The target is the nucleotide exchange factor GrpE from Bifidobacterium.

Target sequence: MTTSMSTPTTQPAGNAGVTTDDAARILAGLNQLTDLFRRRLLDDKAKAQAIDALSAAADAQRLAPLCREFALLLDRLAAYRGDDADARDFVASIGDEILAILAHYGFEPIASPKTFDPTTQRIVGVSGKPPKDVNGAAGVPDNTVVAVRRAGYRLGGTVIRPEEVIVYRSARTPAEADGKSEDAAGSAS

Starting minibinder sequence: MDSEIEKLKEIIYQIYEYVRKNGGDEFAKEFAKNLRPIFEPYLKSLGDEELEEAFEELFDALIS

Structure prediction before any mutation:
Amino acid sequence: MTTSMSTPTTQPAGNAGVTTDDAARILAGLNQLTDLFRRRLLDDKAKAQAIDALSAAADAQRLAPLCREFALLLDRLAAYRGDDADARDFVASIGDEILAILAHYGFEPIASPKTFDPTTQRIVGVSGKPPKDVNGAAGVPDNTVVAVRRAGYRLGGTVIRPEEVIVYRSARTPAEADGKSEDAAGSAS
Amino acid sequence: MDSEIEKLKEIIYQIYEYVRKNGGDEFAKEFAKNLRPIFEPYLKSLGDEELEEAFEELFDALIS
């Protein structure tokens, strides 16, 4: 934090008992102190702003345990398989309404990317059959998502439950070739 | 804390009223039985006994 304000020409017009070197040194010292205080004030403001942002993020996550329980309810609603189409539509509408209400608090479903995304999805199964909307396996990349086993959710931008997916892999698929698996730490559901 | 309480009340009332208006009173009572277990552990974790009692009375009223 050095100010390039040292100039030998800033001496006072009258030497009222102060030498030229003394006046220049005093002025340089005052400028350094002023710059030091300004830097400390700016640094303290930046730290205060970072603390405020972290506190707001923490407050948004207070609902995470509740939202995880709502995710389980949404699973049960999505699993409803009654014979009456009106009842199925009504049950689906309850799920939609819950999502709309909770969206006000930052709760939202994961968008279900078709290519496996490890930041939002967890592989819980592998299929040798390509997605039903694609003819033949020849044009389908490995790790294309073929089914969503369980919806995923985020709260305020943080993933609170990953989407559980089944992905396509051909018969000579990387699980044998690479020895890697995207679900190495995962559990079967 | 008052802000969290109002959020929880609003969530419960909005869900219950939607279900009641569209599915009827008896279905809404049965649905409220499914809401209670969602809220009870969360409310207990807040550590406010008066709050727990208020929400317990609310659910009792919705279910009865």

All structures and binding outcomes here were predicted by a model, not measured in experiments.

## Mutant 1: positions 27 and 42

Proline in place of the binder's Phe27, with tryptophan in place of Tyr42, was predicted to be very damaging. In the starting design, which remained the template, Phe27 lay against target Phe90 and Ile94, while Tyr42 hydrogen-bonded to the backbone of target Arg62. The mutant could not be placed reliably. Proline removes an aromatic ring and a backbone hydrogen-bond donor, so it may have disturbed both the packing and binder helix 2.

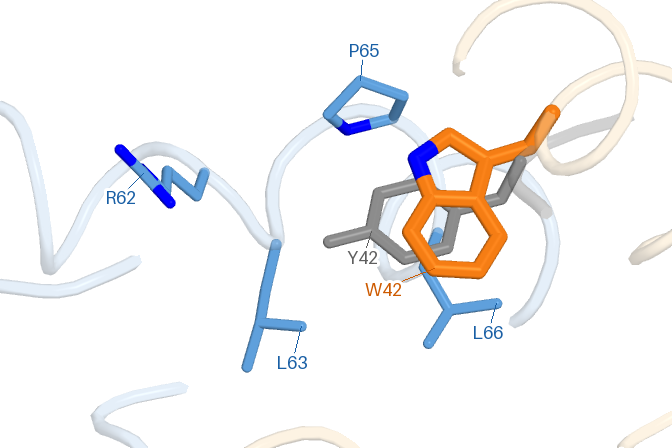
Tryptophan (orange) in place of Tyr42 (gray), overlaid on the template's pose beside target Arg62, Leu63, Pro65 and Leu66 (blue). Here and below, any dashes link polar atoms that lie close in one sampled model; a bond that most other predictions lack is treated as absent in the text.

## Mutant 2: positions 31 and 34

With asparagine in place of Phe31 and glutamine in place of Asn34, the binder came out far behind in the prediction. Phe31 had rested on target Ile94, whereas Asn34 only grazed target Arg76. No convincing complex formed. I would suspect the exchange of a hydrophobic ring for a small amide, though neither edit was tested alone.

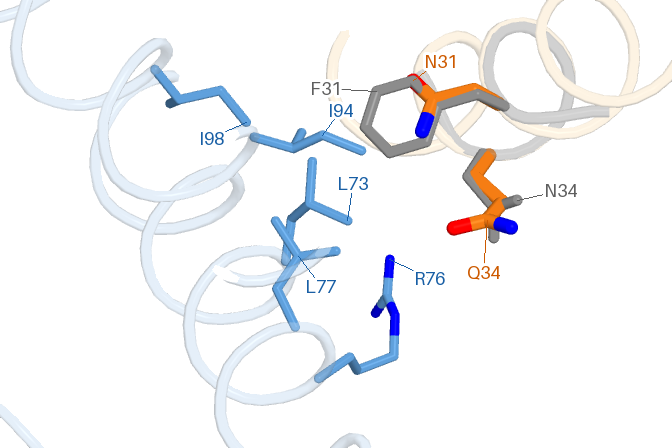
Asparagine and glutamine in place of Phe31 and Asn34, on the template's pose near target Leu73, Arg76, Leu77 and Ile94.

## Mutant 3: position 45

Valine in place of Ser45 made the binder much less likely to bind, by the model. This helix 2 serine had no lasting contact with GrpE, yet the mutant lacked a dependable binding position. The contacts do not explain the loss.

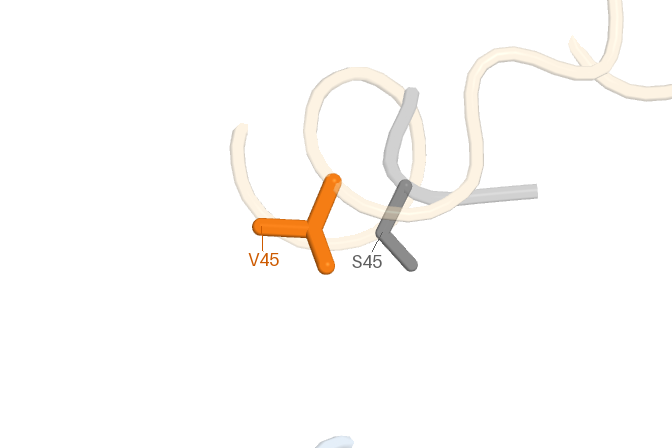
Valine in place of Ser45, on the template's pose, with no target residue close enough to show.

## Mutant 4: positions 27 and 35

Tyrosine in place of Phe27 and methionine in place of Leu35 were together predicted to impair binding severely. The original helix 2 residues met hydrophobic partners, Phe27 at target Phe90 and Ile94, and Leu35 at target Phe70. The mutant's placement was uncertain. Either an added hydroxyl or a more flexible side chain could have suited that nonpolar surface poorly.

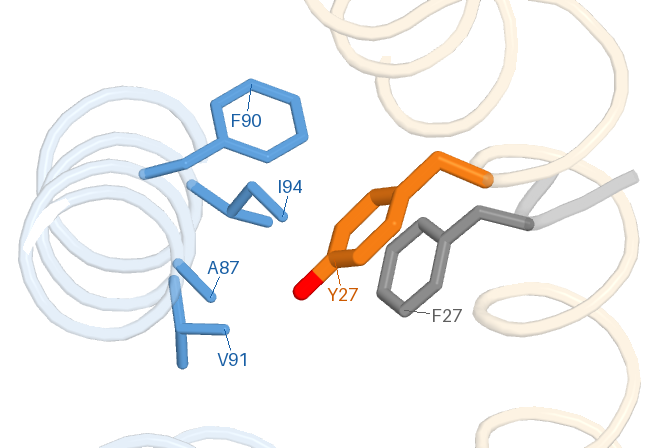
Tyrosine in place of Phe27, with target Ala87, Phe90, Val91 and Ile94.

## Mutant 5: position 7

A binder with phenylalanine in place of Lys7 underperformed the template in silico. The lysine, in helix 1, had leaned on target Tyr105. The mutant docked differently, putting its new ring among target Arg76, Leu77, Tyr80 and Val91. The ring may have favored a competing arrangement, but its new neighbors brought no overall gain.

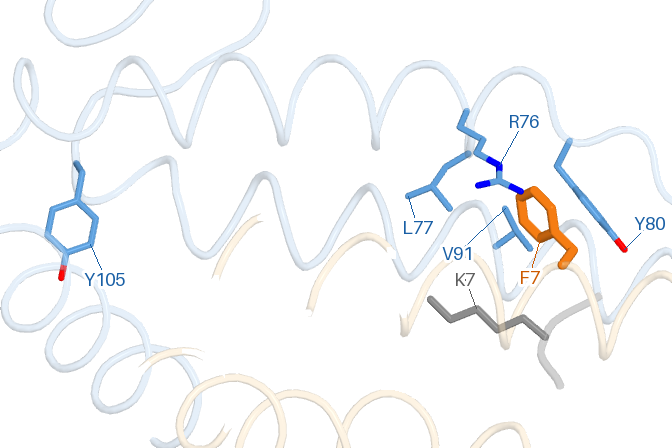
Phenylalanine in place of Lys7, with target Arg76, Leu77, Tyr80, Val91 and Tyr105.

## Mutant 6: position 42

Tryptophan in place of Tyr42, this time alone, was predicted to be damaging. Besides its hydrogen bond, the binder's tyrosine had nestled against target Arg62, Leu63 and Leu66. The mutant gave no trustworthy complex, perhaps because the larger indole fitted badly. The loss was smaller than in mutant 1, suggesting that the proline there had done additional harm.

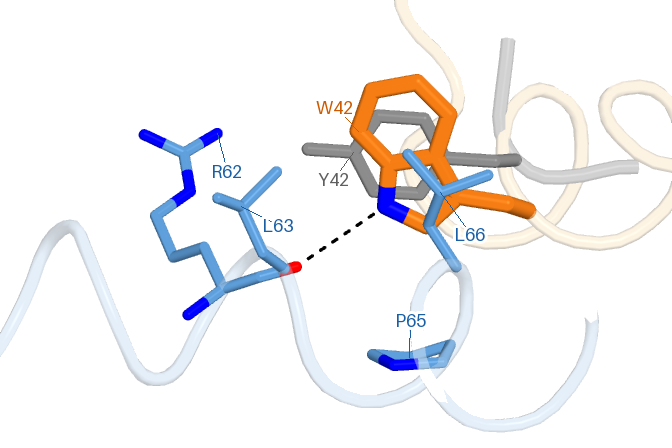
Tryptophan in place of Tyr42, with target Arg62, Leu63, Pro65 and Leu66.

## Mutant 7: positions 7 and 9

Glutamate in place of Lys7, combined with phenylalanine in place of Lys9, came out far behind in the prediction. Of these binder lysines, only Lys7 had a steady partner, target Tyr105, and the mutant's contacts were unresolved. The edits made an acidic binder more negative and added a probably exposed ring; either could have mattered.

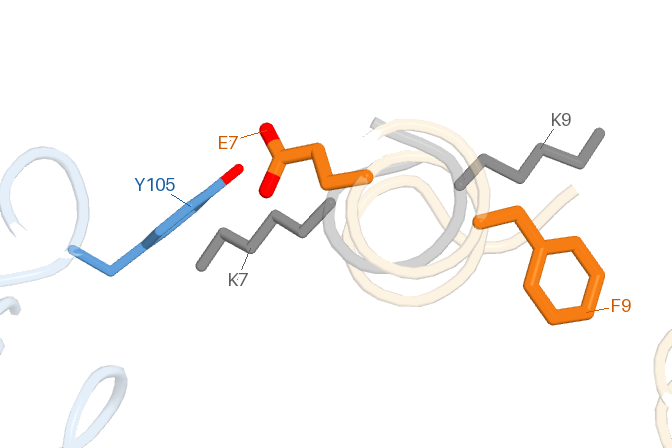
Glutamate and phenylalanine in place of Lys7 and Lys9, with target Tyr105.

## Mutant 8: position 19

By the model, tryptophan in place of Val19 left the design far less likely to bind. The small helix 1 valine had sat directly against target Ile94, and no clear docking emerged without it. There was probably too little room for an indole.

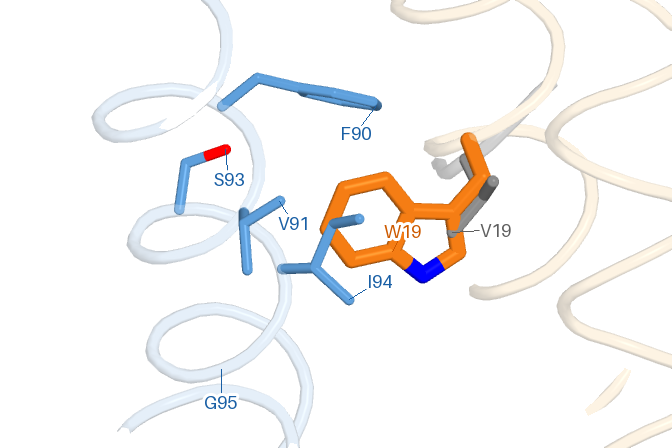
Tryptophan in place of Val19, on the template's pose near target Phe90, Val91, Ser93 and Ile94.

## Mutant 9: positions 4 and 22

Aspartate in place of Glu4, with leucine in place of Asn22, underperformed badly in silico. At opposite ends of binder helix 1, Glu4 had brushed target Arg62 and Leu63, and Asn22 had lain against target Phe90. Leucine might seem a natural partner for that ring, but the mutant had no reliable placement, for reasons the contacts leave unclear.

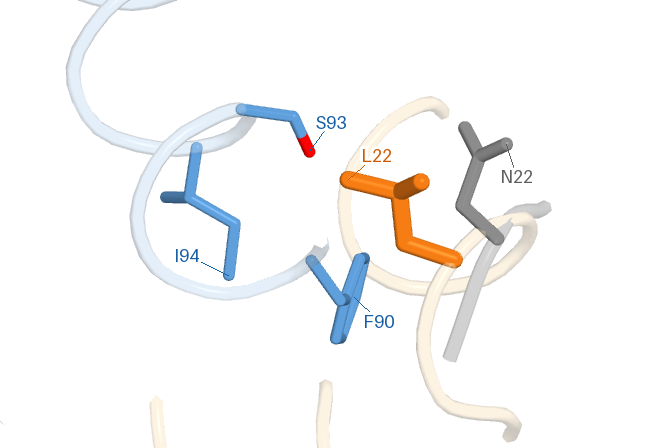
Leucine in place of Asn22, on the template's pose near target Phe90, Ser93 and Ile94.

## Mutant 10: positions 3 and 39

Arginine in place of Ser3 and tyrosine in place of Phe39 were together predicted to improve binding, and this mutant became the template. Binder position 3 had no persistent target contact before or after, while Tyr39 kept the old ring's partners, target Leu66 and Phe70. Arginine's helix preference or tyrosine's hydroxyl may have helped, but the unchanged contacts single out neither.

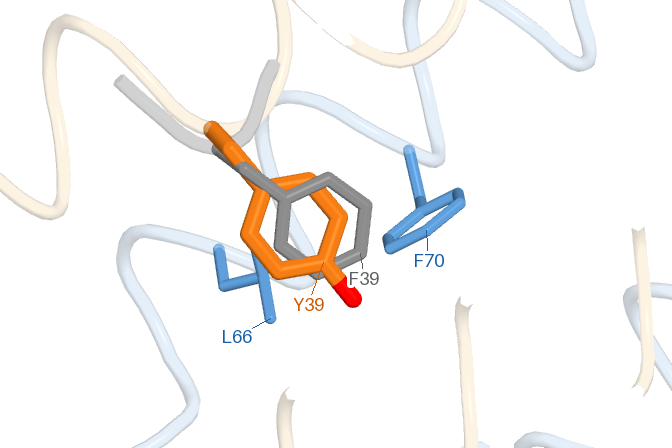
Tyrosine in place of Phe39, with target Leu66 and Phe70.

## Mutant 11: positions 19 and 22

Phenylalanine in place of Val19, plus methionine in place of Asn22, came out far behind the new template in the prediction. The binder's valine had touched target Ile94 and its asparagine target Phe90; the mutant's position was indeterminate. As with tryptophan, crowding at position 19 seemed likely, although methionine may have contributed.

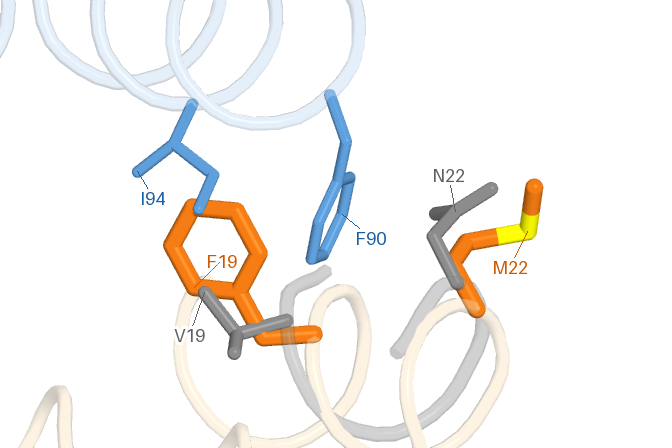
Phenylalanine and methionine in place of Val19 and Asn22, on the template's pose near target Phe90 and Ile94.

## Mutant 12: position 38

Valine in place of Ile38 was predicted to be advantageous and was carried forward. In the template, this helix 2 isoleucine had reached target Leu66, Glu69, Phe70 and Leu73. Valine kept all but Leu66, and the hydrogen bond from binder Tyr42 to target Arg62 also disappeared. Since the gain came despite these losses, the smaller side chain may have let the helices sit together more comfortably.

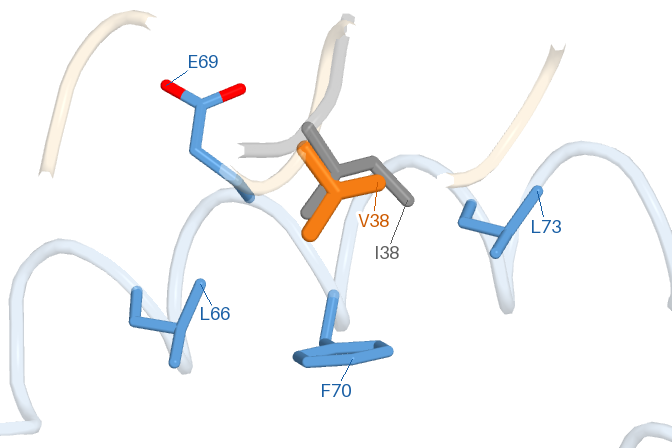
Valine in place of Ile38, with target Leu66, Glu69, Phe70 and Leu73.

## Mutant 13: positions 18 and 41

Leucine in place of Tyr18, alongside valine in place of Pro41, was predicted to be highly damaging. Binder Tyr18 had hydrogen-bonded to target Ser93 and stretched across Ile94 and Glu97, while Pro41 met target Glu69. No credible complex remained. Leucine cannot supply that hydrogen bond, but removing proline could also have reshaped helix 2.

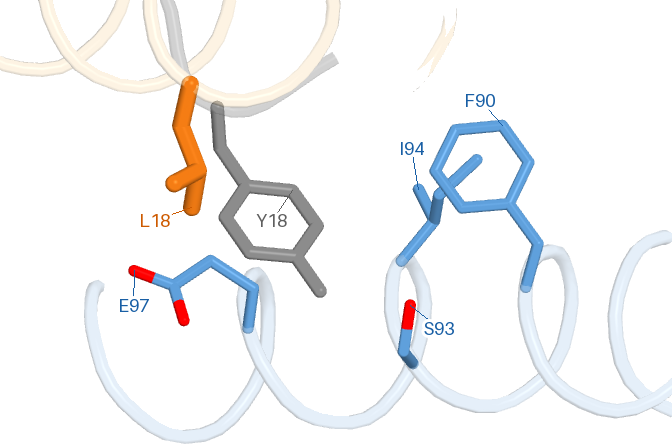
Leucine in place of Tyr18, on the template's pose near target Phe90, Ser93, Ile94 and Glu97.

## Mutant 14: position 8

With phenylalanine in place of Leu8, the binder greatly underperformed in silico. The helix 1 leucine had only skimmed target Leu63 and Leu66, yet the mutant could not be docked with any certainty. Such light contact explains little; the ring may have crowded the interface or the binder's own core.

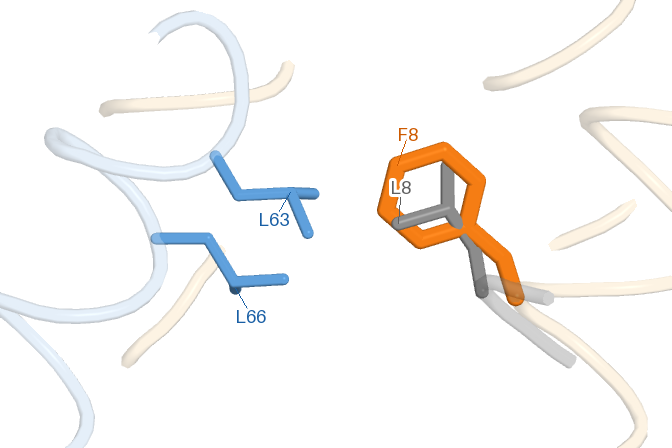
Phenylalanine in place of Leu8, on the template's pose near target Leu63 and Leu66.

## Mutant 15: position 18

Histidine in place of Tyr18 was predicted to impair binding sharply. Like the binder's tyrosine, it contacted target Ser93, Ile94 and Glu97 and hydrogen-bonded to Ser93, even adding a bond to that serine's backbone. Hydrogen bonding alone was evidently insufficient. Tyrosine's larger, more hydrophobic ring may cover this patch better, which would also fit the result with leucine.

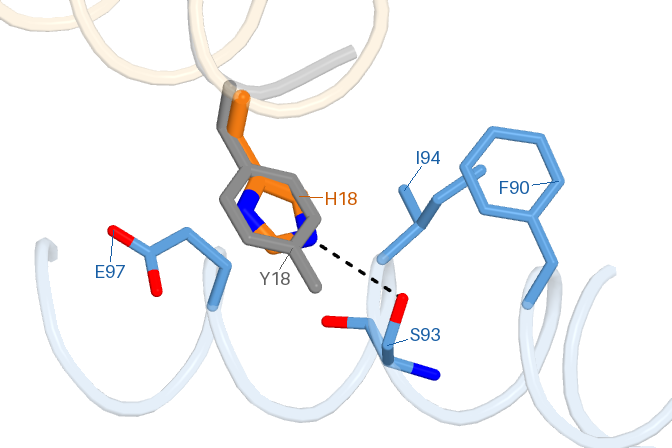
Histidine in place of Tyr18, with target Phe90, Ser93, Ile94 and Glu97.

## Mutant 16: positions 7 and 34

Isoleucine in place of Lys7, with glutamate in place of Asn34, came out ahead in the prediction, and both edits entered the template. Ile7 stayed against target Tyr105. Where Asn34 had scarcely reached target Leu73 and Arg76, Glu34 formed a salt bridge with Arg76.

Elsewhere, binder Glu4 gained a salt bridge to target Arg62, Phe31 reached target Leu77, and Tyr42 recovered its hydrogen bond to the Arg62 backbone. Charge pairing is an attractive explanation, but its share cannot be separated from isoleucine's.

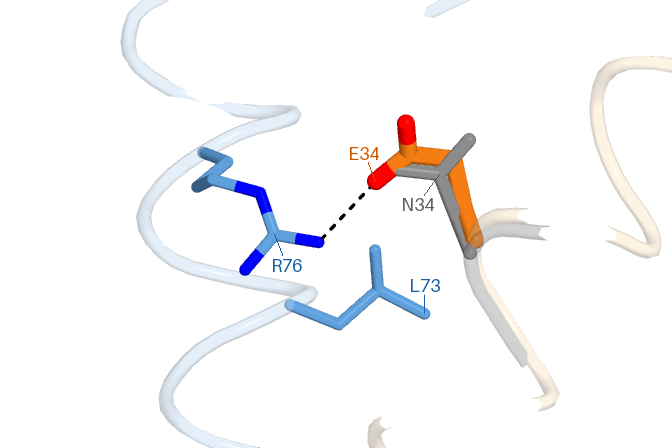
Glutamate in place of Asn34, with target Leu73 and Arg76.

## Mutant 17: positions 31 and 42

Glutamine in place of Phe31 and phenylalanine in place of Tyr42 made the design much less likely to bind, by the model. Binder Phe31 had covered target Leu77 and Ile94, and Tyr42 had rested on target Pro65 and Leu66 while bonding to Arg62. The mutant's placement was unreliable. A polar amide at position 31 was again suspect, as in mutant 2, though losing the tyrosine hydroxyl could also have mattered.

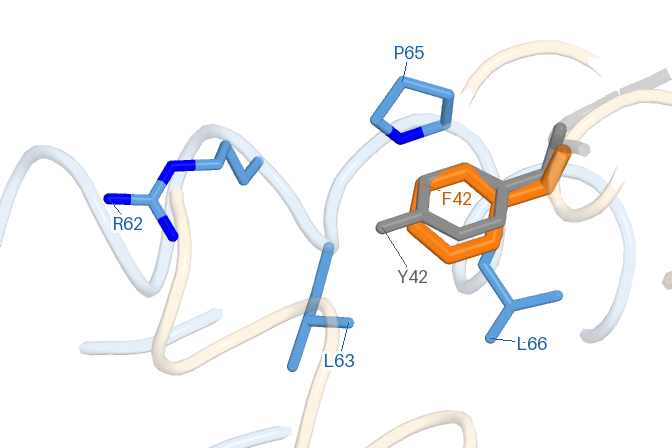
Phenylalanine in place of Tyr42, on the template's pose near target Arg62, Leu63, Pro65 and Leu66.

## What the predictions favor

Mutant 16 was the best design overall and came out far ahead of the start in the prediction. It carried Arg3, Ile7, Glu34, Val38 and Tyr39.

Final sequence: MDREIEILKEIIYQIYEYVRKNGGDEFAKEFAKELRPVYEPYLKSLGDEELEEAFEELFDALIS

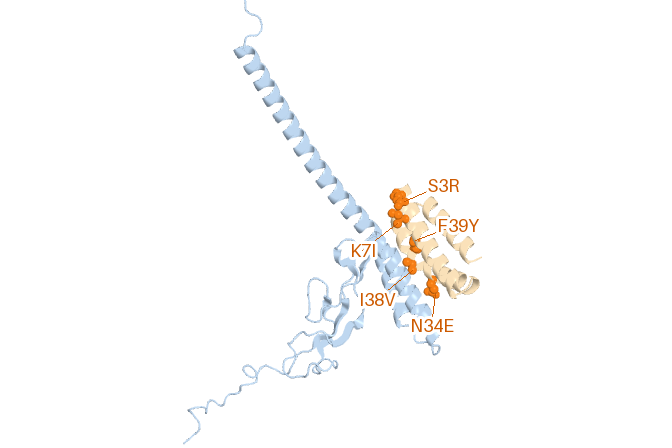
The whole final complex, with the target pale blue, the binder pale orange and side chains that differ from the start as orange spheres.

The predictions favor a hydrophobic binder face spread over two helices. On helix 1, Ile11 and Ile15, never edited, covered the patch around target Phe70, Ile98 and Leu102, with Ile7 beside target Tyr105. Tyrosine is preferred at binder position 18, against target Ser93, and compact valine at 19, against target Ile94. On helix 2, the favored design kept Phe27 and Phe31 around target Ile94, and set Val38, Tyr39 and Tyr42 along the target helix from Arg62 to Leu73. Around this core, it paired acidic binder residues 4 and 34 with target Arg62 and Arg76.

The model disfavors aromatic bulk at binder positions 7, 8 and 19, histidine at 18, tryptophan at 42 and, without an evident reason, valine at 45. Paired edits also argue, less directly, against replacing Phe27 or putting a polar side chain at 31.